The binder covers a patch near the N-terminus of a bacterial BrnT family toxin, where the target's first strand meets a helix and hydrophobic side chains lie among charged ones. The binder is a nanobody, numbered sequentially along its chain rather than by an antibody scheme.

Target sequence: MEFEWDDDKAAANLRKHGVAFEDAVRVFFDPLAIREQDRVVDGEERWQIIGTIGGYTLLLVAHTTTDQNNGKELIRIISARKAEKIERRRYEAS

Starting nanobody: EVQLQASGGGFVQPGGSLRLSCAASGYTFKYFDMGWFRQAPGKEREFVSAIDSNGDGKTYYADSVKGRFTISRDNSKNTVYLQMNSLRAEDTATYYCAPVALVNGKFISVFPGYWGQGTQVTVSS

Computed backbone of the complex, before any changes:
Amino acid sequence: MEFEWDDDKAAANLRKHGVAFEDAVRVFFDPLAIREQDRVVDGEERWQIIGTIGGYTLLLVAHTTTDQNNGKELIRIISARKAEKIERRRYEAS
Amino acid sequence: EVQLQASGGGFVQPGGSLRLSCAASGYTFKYFDMGWFRQAPGKEREFVSAIDSNGDGKTYYADSVKGRFTISRDNSKNTVYLQMNSLRAEDTATYYCAPVALVNGKFISVFPGYWGQGTQVTVSS
């Protein structure tokens, strides 16, 4: 997997939600993470992933995904926040 | 419970060689790209080399080490290696290994905080 994001969006997300996109990357390596497609916007698939970054921290991360010619998936992080009670229940039920 | 144990450092004269090893545990090693970083006293940790987890084993090097260092991995031993040849004084540092991801064109550790103790490499006459 390869990751990217807009630096201004990362800074705004940190101010609003207290979550750095660098930390949100770790969610994609949680073997118990729940990933679901949200919608398609301008031909781009929008996804949500719920997963842990260690300890008791569970995040909801909004992202896109694109298959690349090099065999690696490209993930663009759009937003990241701490999971709410409903999302934690979904994660724990999986 | 991620553990990363680098070893193989030591004292060597300029032009010498060393081979570093990093044993990894607490995660499924074969699914992660692996990298080497180094940190000299008073400096920030910097990227040295990375190797893909996939079957083609693509390798990446910082410009300062290209042609001198060779990264490799053995998934059966959960181990990544760094062969360092033609060592220079500026290669003196503590060397660390980590699983990595490419983020905005840069390799970063996927598990920050799990660097381990590293292994010291000292190149001096």

At the start, binder CDR3 residues L102 and N104 form backbone hydrogen bonds with target F3, while V103 lies against target F3, W5 and V25. Binder F32, A101 and V110 gather around target F29, and binder P112 rests on target R26. Binder D33 and D52 each make a salt bridge with target K72.

All structures and effects here come from computation, and none from experiment. Each variant is built from and compared with the reference, the best design so far.

Q: What does N104W in CDR3 do?

A: The modelled interface deteriorates sharply. N104 hydrogen-bonds to the backbone of target F3 and W5, whereas the variant cannot be placed reliably. The indole is probably too bulky to lie beside the strand.

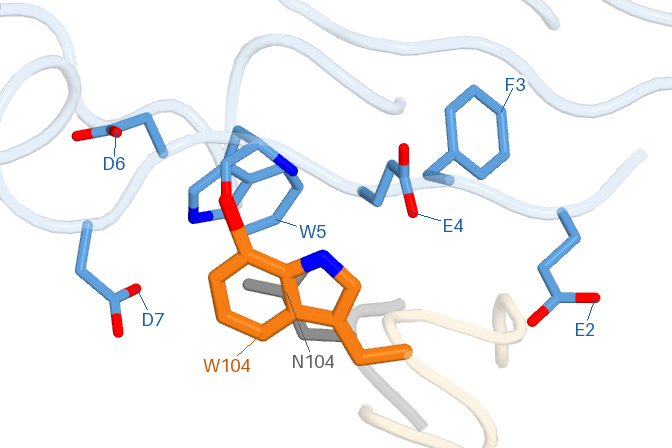
N104W beside target F3, E4, W5 and D7, with the old side chain gray, the new one orange and target residues blue. Each close-up shows one of several predicted models, with close polar atoms joined by dashes; the text follows the consensus of the predictions, so the two can differ.

Q: How does tryptophan fare one position earlier, as V103W?

A: This variant scores far below the reference. Valine nestles against target F3, W5 and V25, and no dependable binding mode emerges with tryptophan. The site is hydrophobic, but it seems to lack room for a large ring.

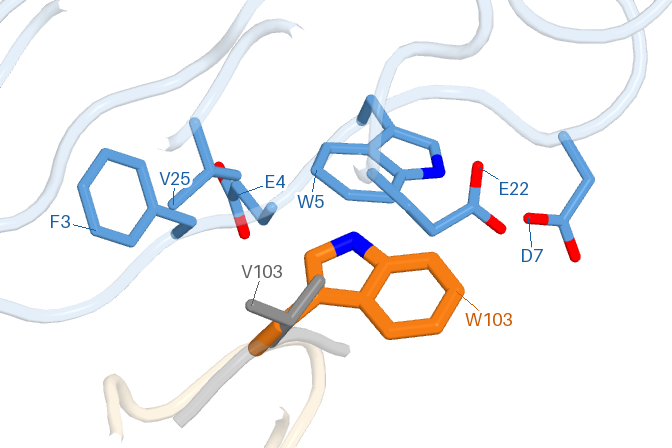
V103W among target F3, W5, E22 and V25.

Q: What follows from lengthening a CDR2 acid with D52E?

A: The edit is predicted to be tolerated, without a gain, so D52 stays. Glutamate keeps the salt bridge to target K72 and also lies against that residue. The charge appears to matter more than the exact reach.

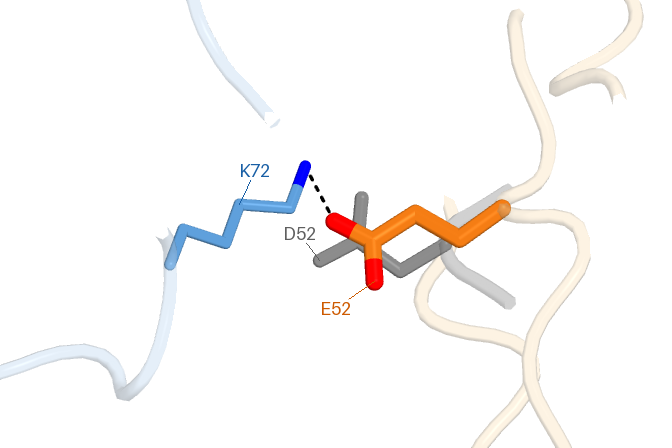
D52E next to target K72.

Q: Does F32N in CDR1 make a difference?

A: Predicted affinity hardly moves. The binder's phenylalanine leans on target F29, while asparagine only grazes it, which suggests that this aromatic contact contributes little.

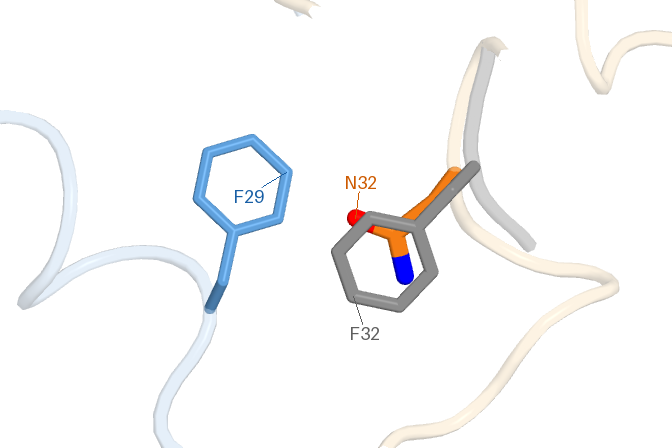
F32N next to target F29.

Q: What happens when CDR3 takes L102W, V103F and P112Y together?

A: Predicted affinity falls steeply. The original residues touch target E2, the F3/W5/V25 cluster and R26, respectively, but the aromatic version finds no convincing placement. Crowding at 103 would fit the V103W result, although no edit is isolated here.

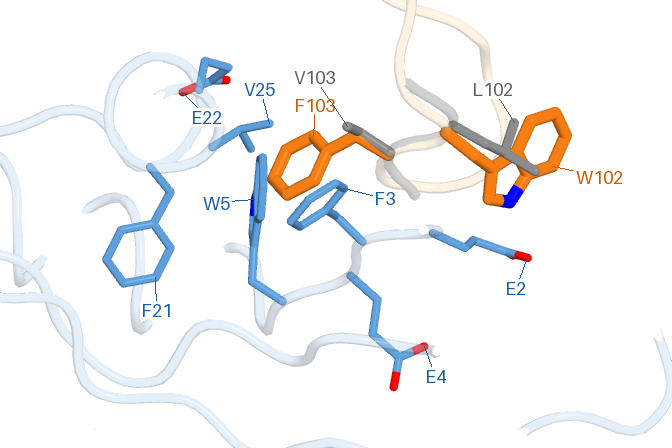
L102W and V103F laid onto the reference pose, near target E2, F3, W5 and V25.

Q: And if the only edit is the aliphatic swap V103L?

A: It is predicted to be severely damaging. Valine's fit against target F3, W5 and V25 gives way to an uncertain pose. Leucine is also hydrophobic, but it is longer and branches farther from the backbone, so shape is the likely problem.

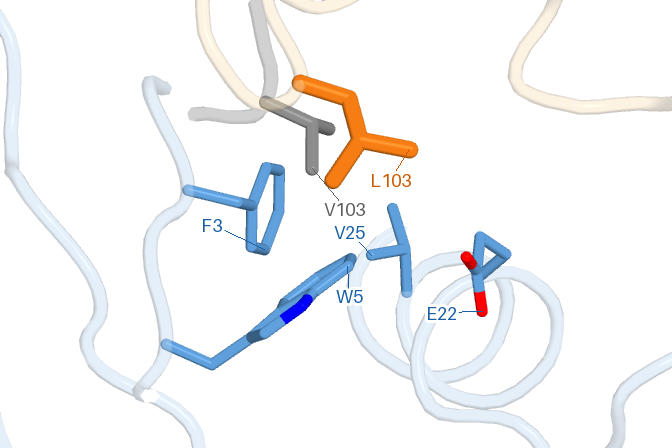
V103L among target F3, W5, E22 and V25.

Q: How does the combination of F32L in CDR1 with L102T and N104L in CDR3 compare?

A: It scores about level with the reference and is not carried forward. Binder L32 scarcely reaches target F29. T102 keeps both the contact with target E2 and the backbone bond to F3, which needs no particular side chain. L104 also retains its bond to F3, and trades the hydrogen bond to target W5 for packing against E4 and W5. Small gains and losses may cancel.

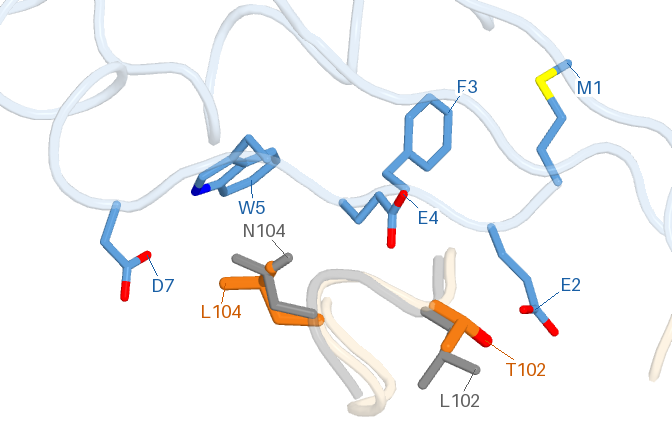
N104L and L102T along target E2, F3, E4 and W5.

Q: What is the effect of reversing a CDR2 charge with D52K?

A: The modelled interface deteriorates. Aspartate pairs with target K72, and with lysine the binder's position becomes unclear. Repulsion between positive charges is a plausible cause, consistent with glutamate being tolerated here.

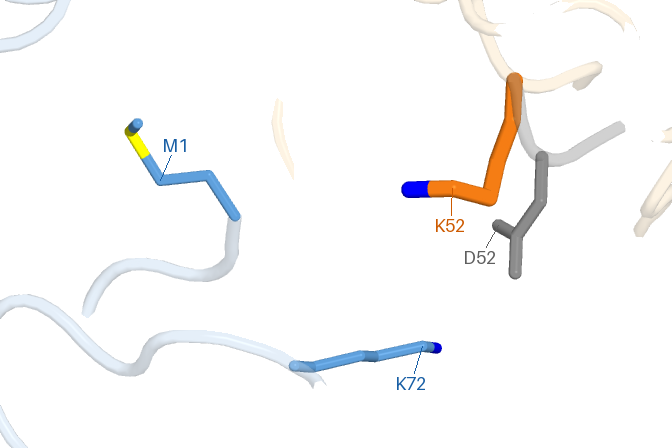
D52K near target M1 and K72.

Q: Where does F32V leave the design?

A: The modelled interface is about as good as before, and the reference stands. Valine still contacts target F29, so a small aliphatic group can apparently stand in for the CDR1 ring.

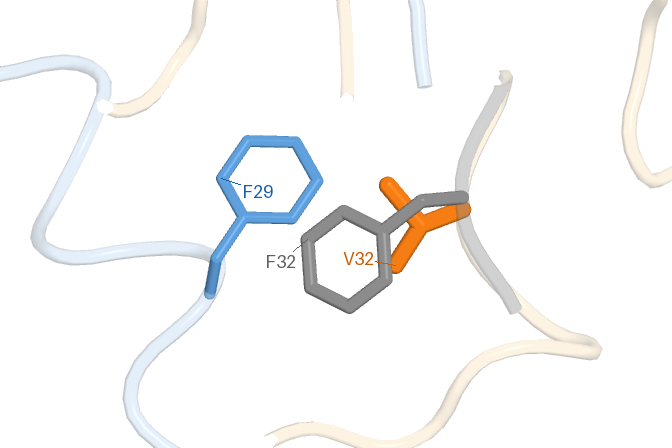
F32V beside target F29.

Q: What comes of N54S in CDR2 together with V103Y and P112Y in CDR3?

A: The variant scores well below the reference, a large loss. Binder N54 only brushes target N70, whereas V103 sits in the hydrophobic cluster and P112 against target R26. The new contacts cannot be read with confidence. Another ring at 103 is the natural suspect, though the other edits may contribute.

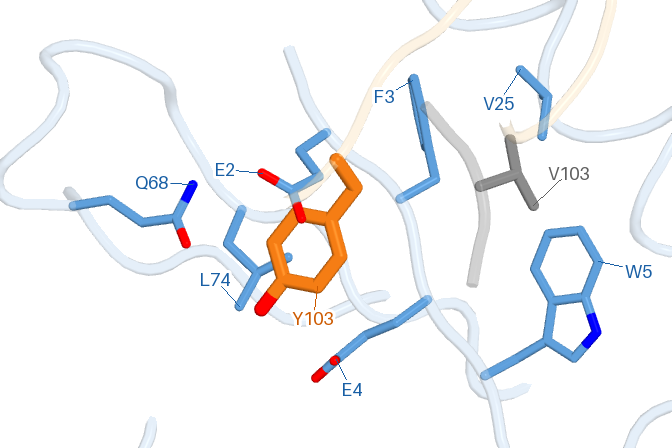
V103Y laid onto the reference pose, near target F3, W5, V25 and L74.

Q: How does the interface respond to a polar side chain, V103Q?

A: There is a large fall in predicted affinity. No trustworthy pose replaces the one in which valine meets target F3, W5 and V25. Glutamine adds length and an amide that is costly to bury, and both probably suit this site poorly.

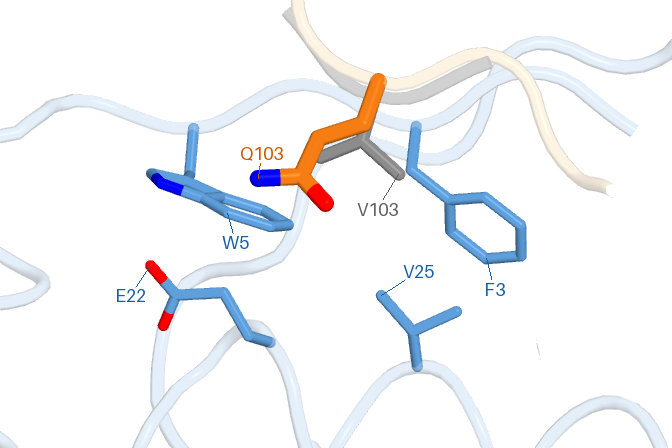
V103Q among target F3, W5, E22 and V25.

Q: What does F111Q in CDR3 change?

A: Very little: it is predicted to be tolerated and is not adopted. Neither side chain makes a lasting contact with the target, which may explain why glutamine is acceptable at this position.

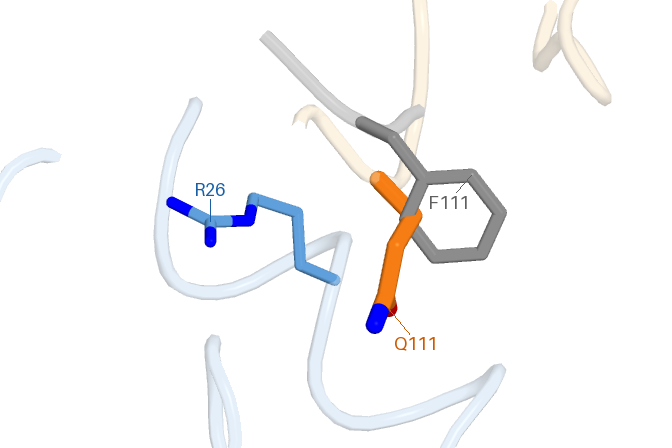
F111Q with target R26.

Q: What results from combining D33N in CDR1 with N104S and P112E in CDR3?

A: The set is predicted to be highly damaging, and the binder has no well-defined placement. It removes the charge that pairs with target K72, shortens the residue that bonds to the target W5 backbone, and replaces the rigid proline against target R26. Glutamate might in principle pair with that arginine, but the individual effects cannot be separated.

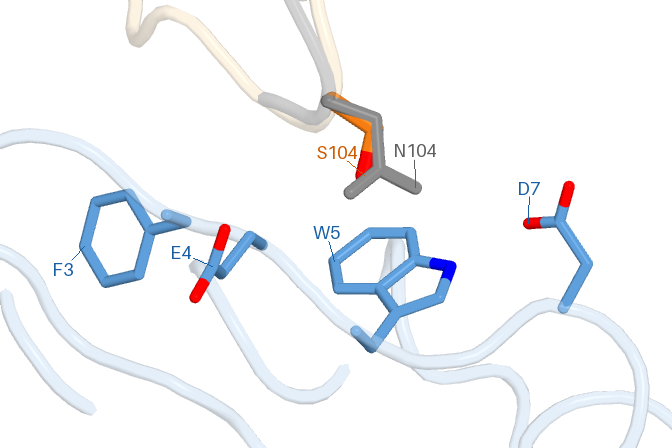
N104S beside target F3, E4, W5 and D7.

Q: How do Y31D in CDR1 and V110I and G113D in CDR3 fare together?

A: The modelled interface improves, and this variant becomes the reference. Binder I110 contacts target F29 as valine does, perhaps covering it more fully. D113 comes just within reach of target R26, where glycine has no steady contact, and may add some charge attraction. Position 31 has no persistent partner before or after. These modest changes do not reveal which edit is responsible.

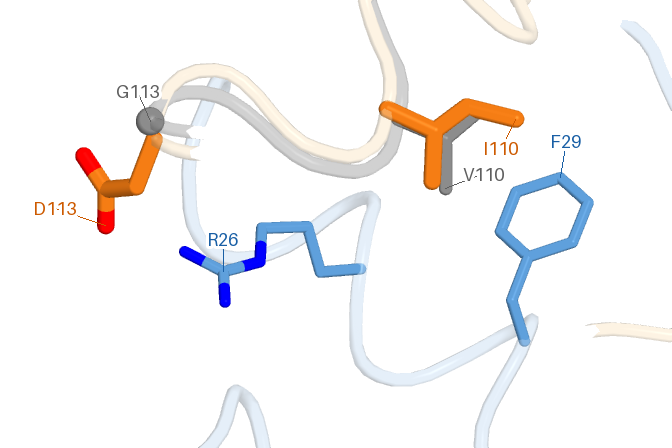
V110I and G113D near target R26 and F29.

Q: On this new reference, what does N104Q do?

A: Predicted affinity rises, and the edit is carried forward. Glutamine preserves the hydrogen bonds to the backbone of target F3 and W5, adds packing against E4 and W5, and gains a hydrogen bond to target D7. The extra methylene seems to extend the amide's reach without the bulk of tryptophan.

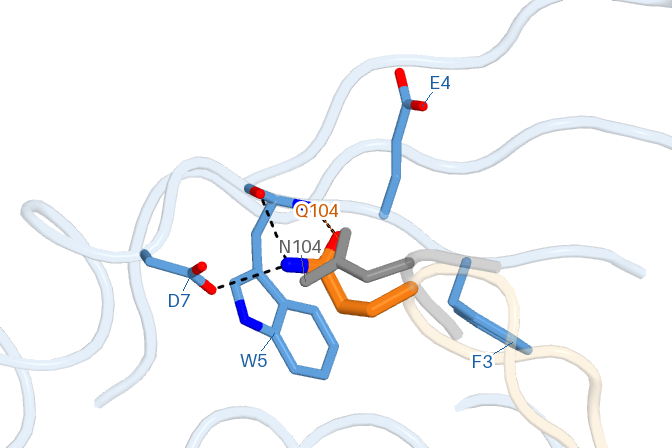
N104Q beside target F3, E4, W5 and D7.

Q: What about F32L, this time by itself?

A: Predicted affinity is essentially unchanged, so F32 remains. Leucine makes only glancing contact with target F29, again suggesting that the design depends little on the binder's ring here.

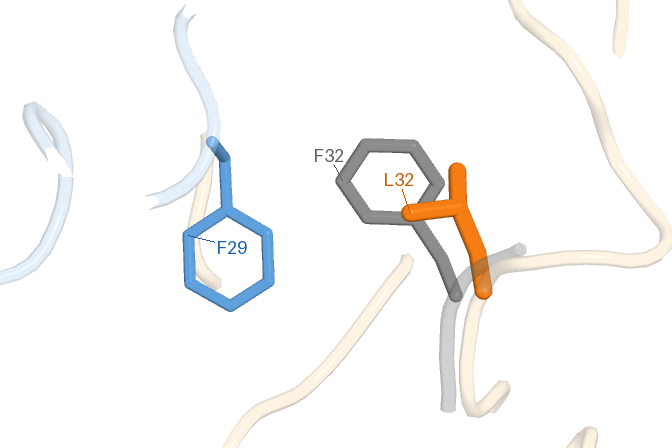
F32L next to target F29.

Q: How does a variant with F32E, V103I and Q104L compare?

A: It scores below the reference. Binder E32 loses the contact with target F29. L104 keeps the backbone bond to target F3 and the packing against E4 and W5, but gives up the hydrogen bonds to W5 and D7. I103, beta-branched like valine, still touches target F3, W5 and V25. The lost contacts could explain the decline, although a cost from isoleucine cannot be excluded.

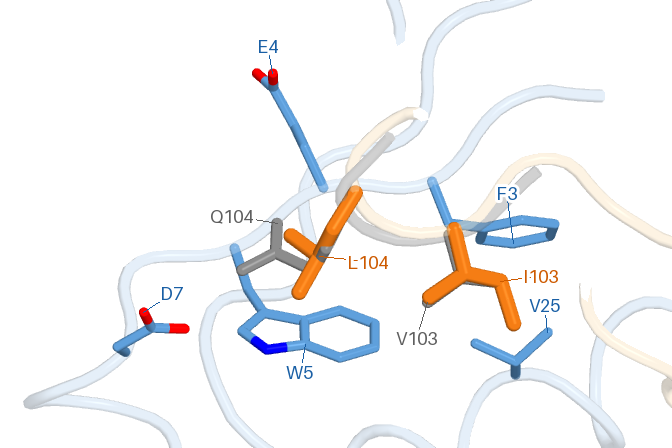
Q104L and V103I near target F3, E4, W5, D7 and V25.

The best design overall carries Y31D, N104Q, V110I and G113D, and scores far above the start. Its predicted interface is of moderate confidence and also shows a backbone hydrogen bond from binder I110 to target R26.

Final nanobody: EVQLQASGGGFVQPGGSLRLSCAASGYTFKDFDMGWFRQAPGKEREFVSAIDSNGDGKTYYADSVKGRFTISRDNSKNTVYLQMNSLRAEDTATYYCAPVALVQGKFISIFPDYWGQGTQVTVSS

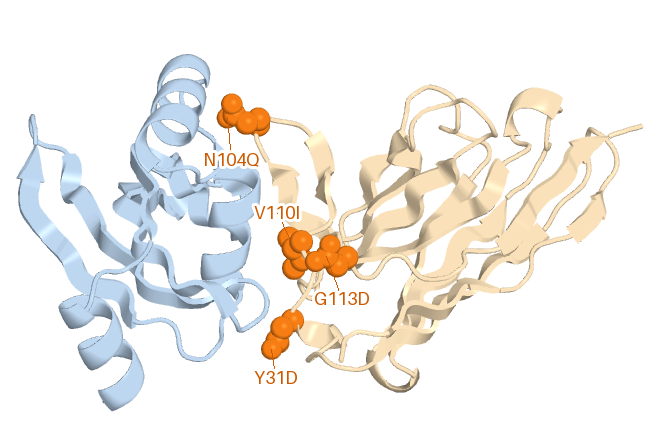
The final complex, with the target pale blue, the binder pale orange and side chains that differ from the start as orange spheres.

Against this target, the predictions favor a CDR3 whose backbone pairs with target F3 through binder positions 102 and 104, with a compact, beta-branched hydrophobic residue between them. Valine is the best supported choice at 103; isoleucine keeps the contacts but appears only in a variant that scores lower. At 104 they favor glutamine, a slender polar side chain that reaches target W5 and D7.

Around this core, they favor acids facing target K72, with either aspartate or glutamate at binder 52 and, less directly supported, aspartate at 33. Binder A101 and I110 give target F29 hydrophobic cover, and binder P112 lies against target R26. I110, D31 and D113 are predicted to be advantageous as a set, while positions 32 and 111 appear permissive. The things to avoid are aromatic rings, leucine or glutamine at 103, tryptophan at 104, and a positive charge at 52.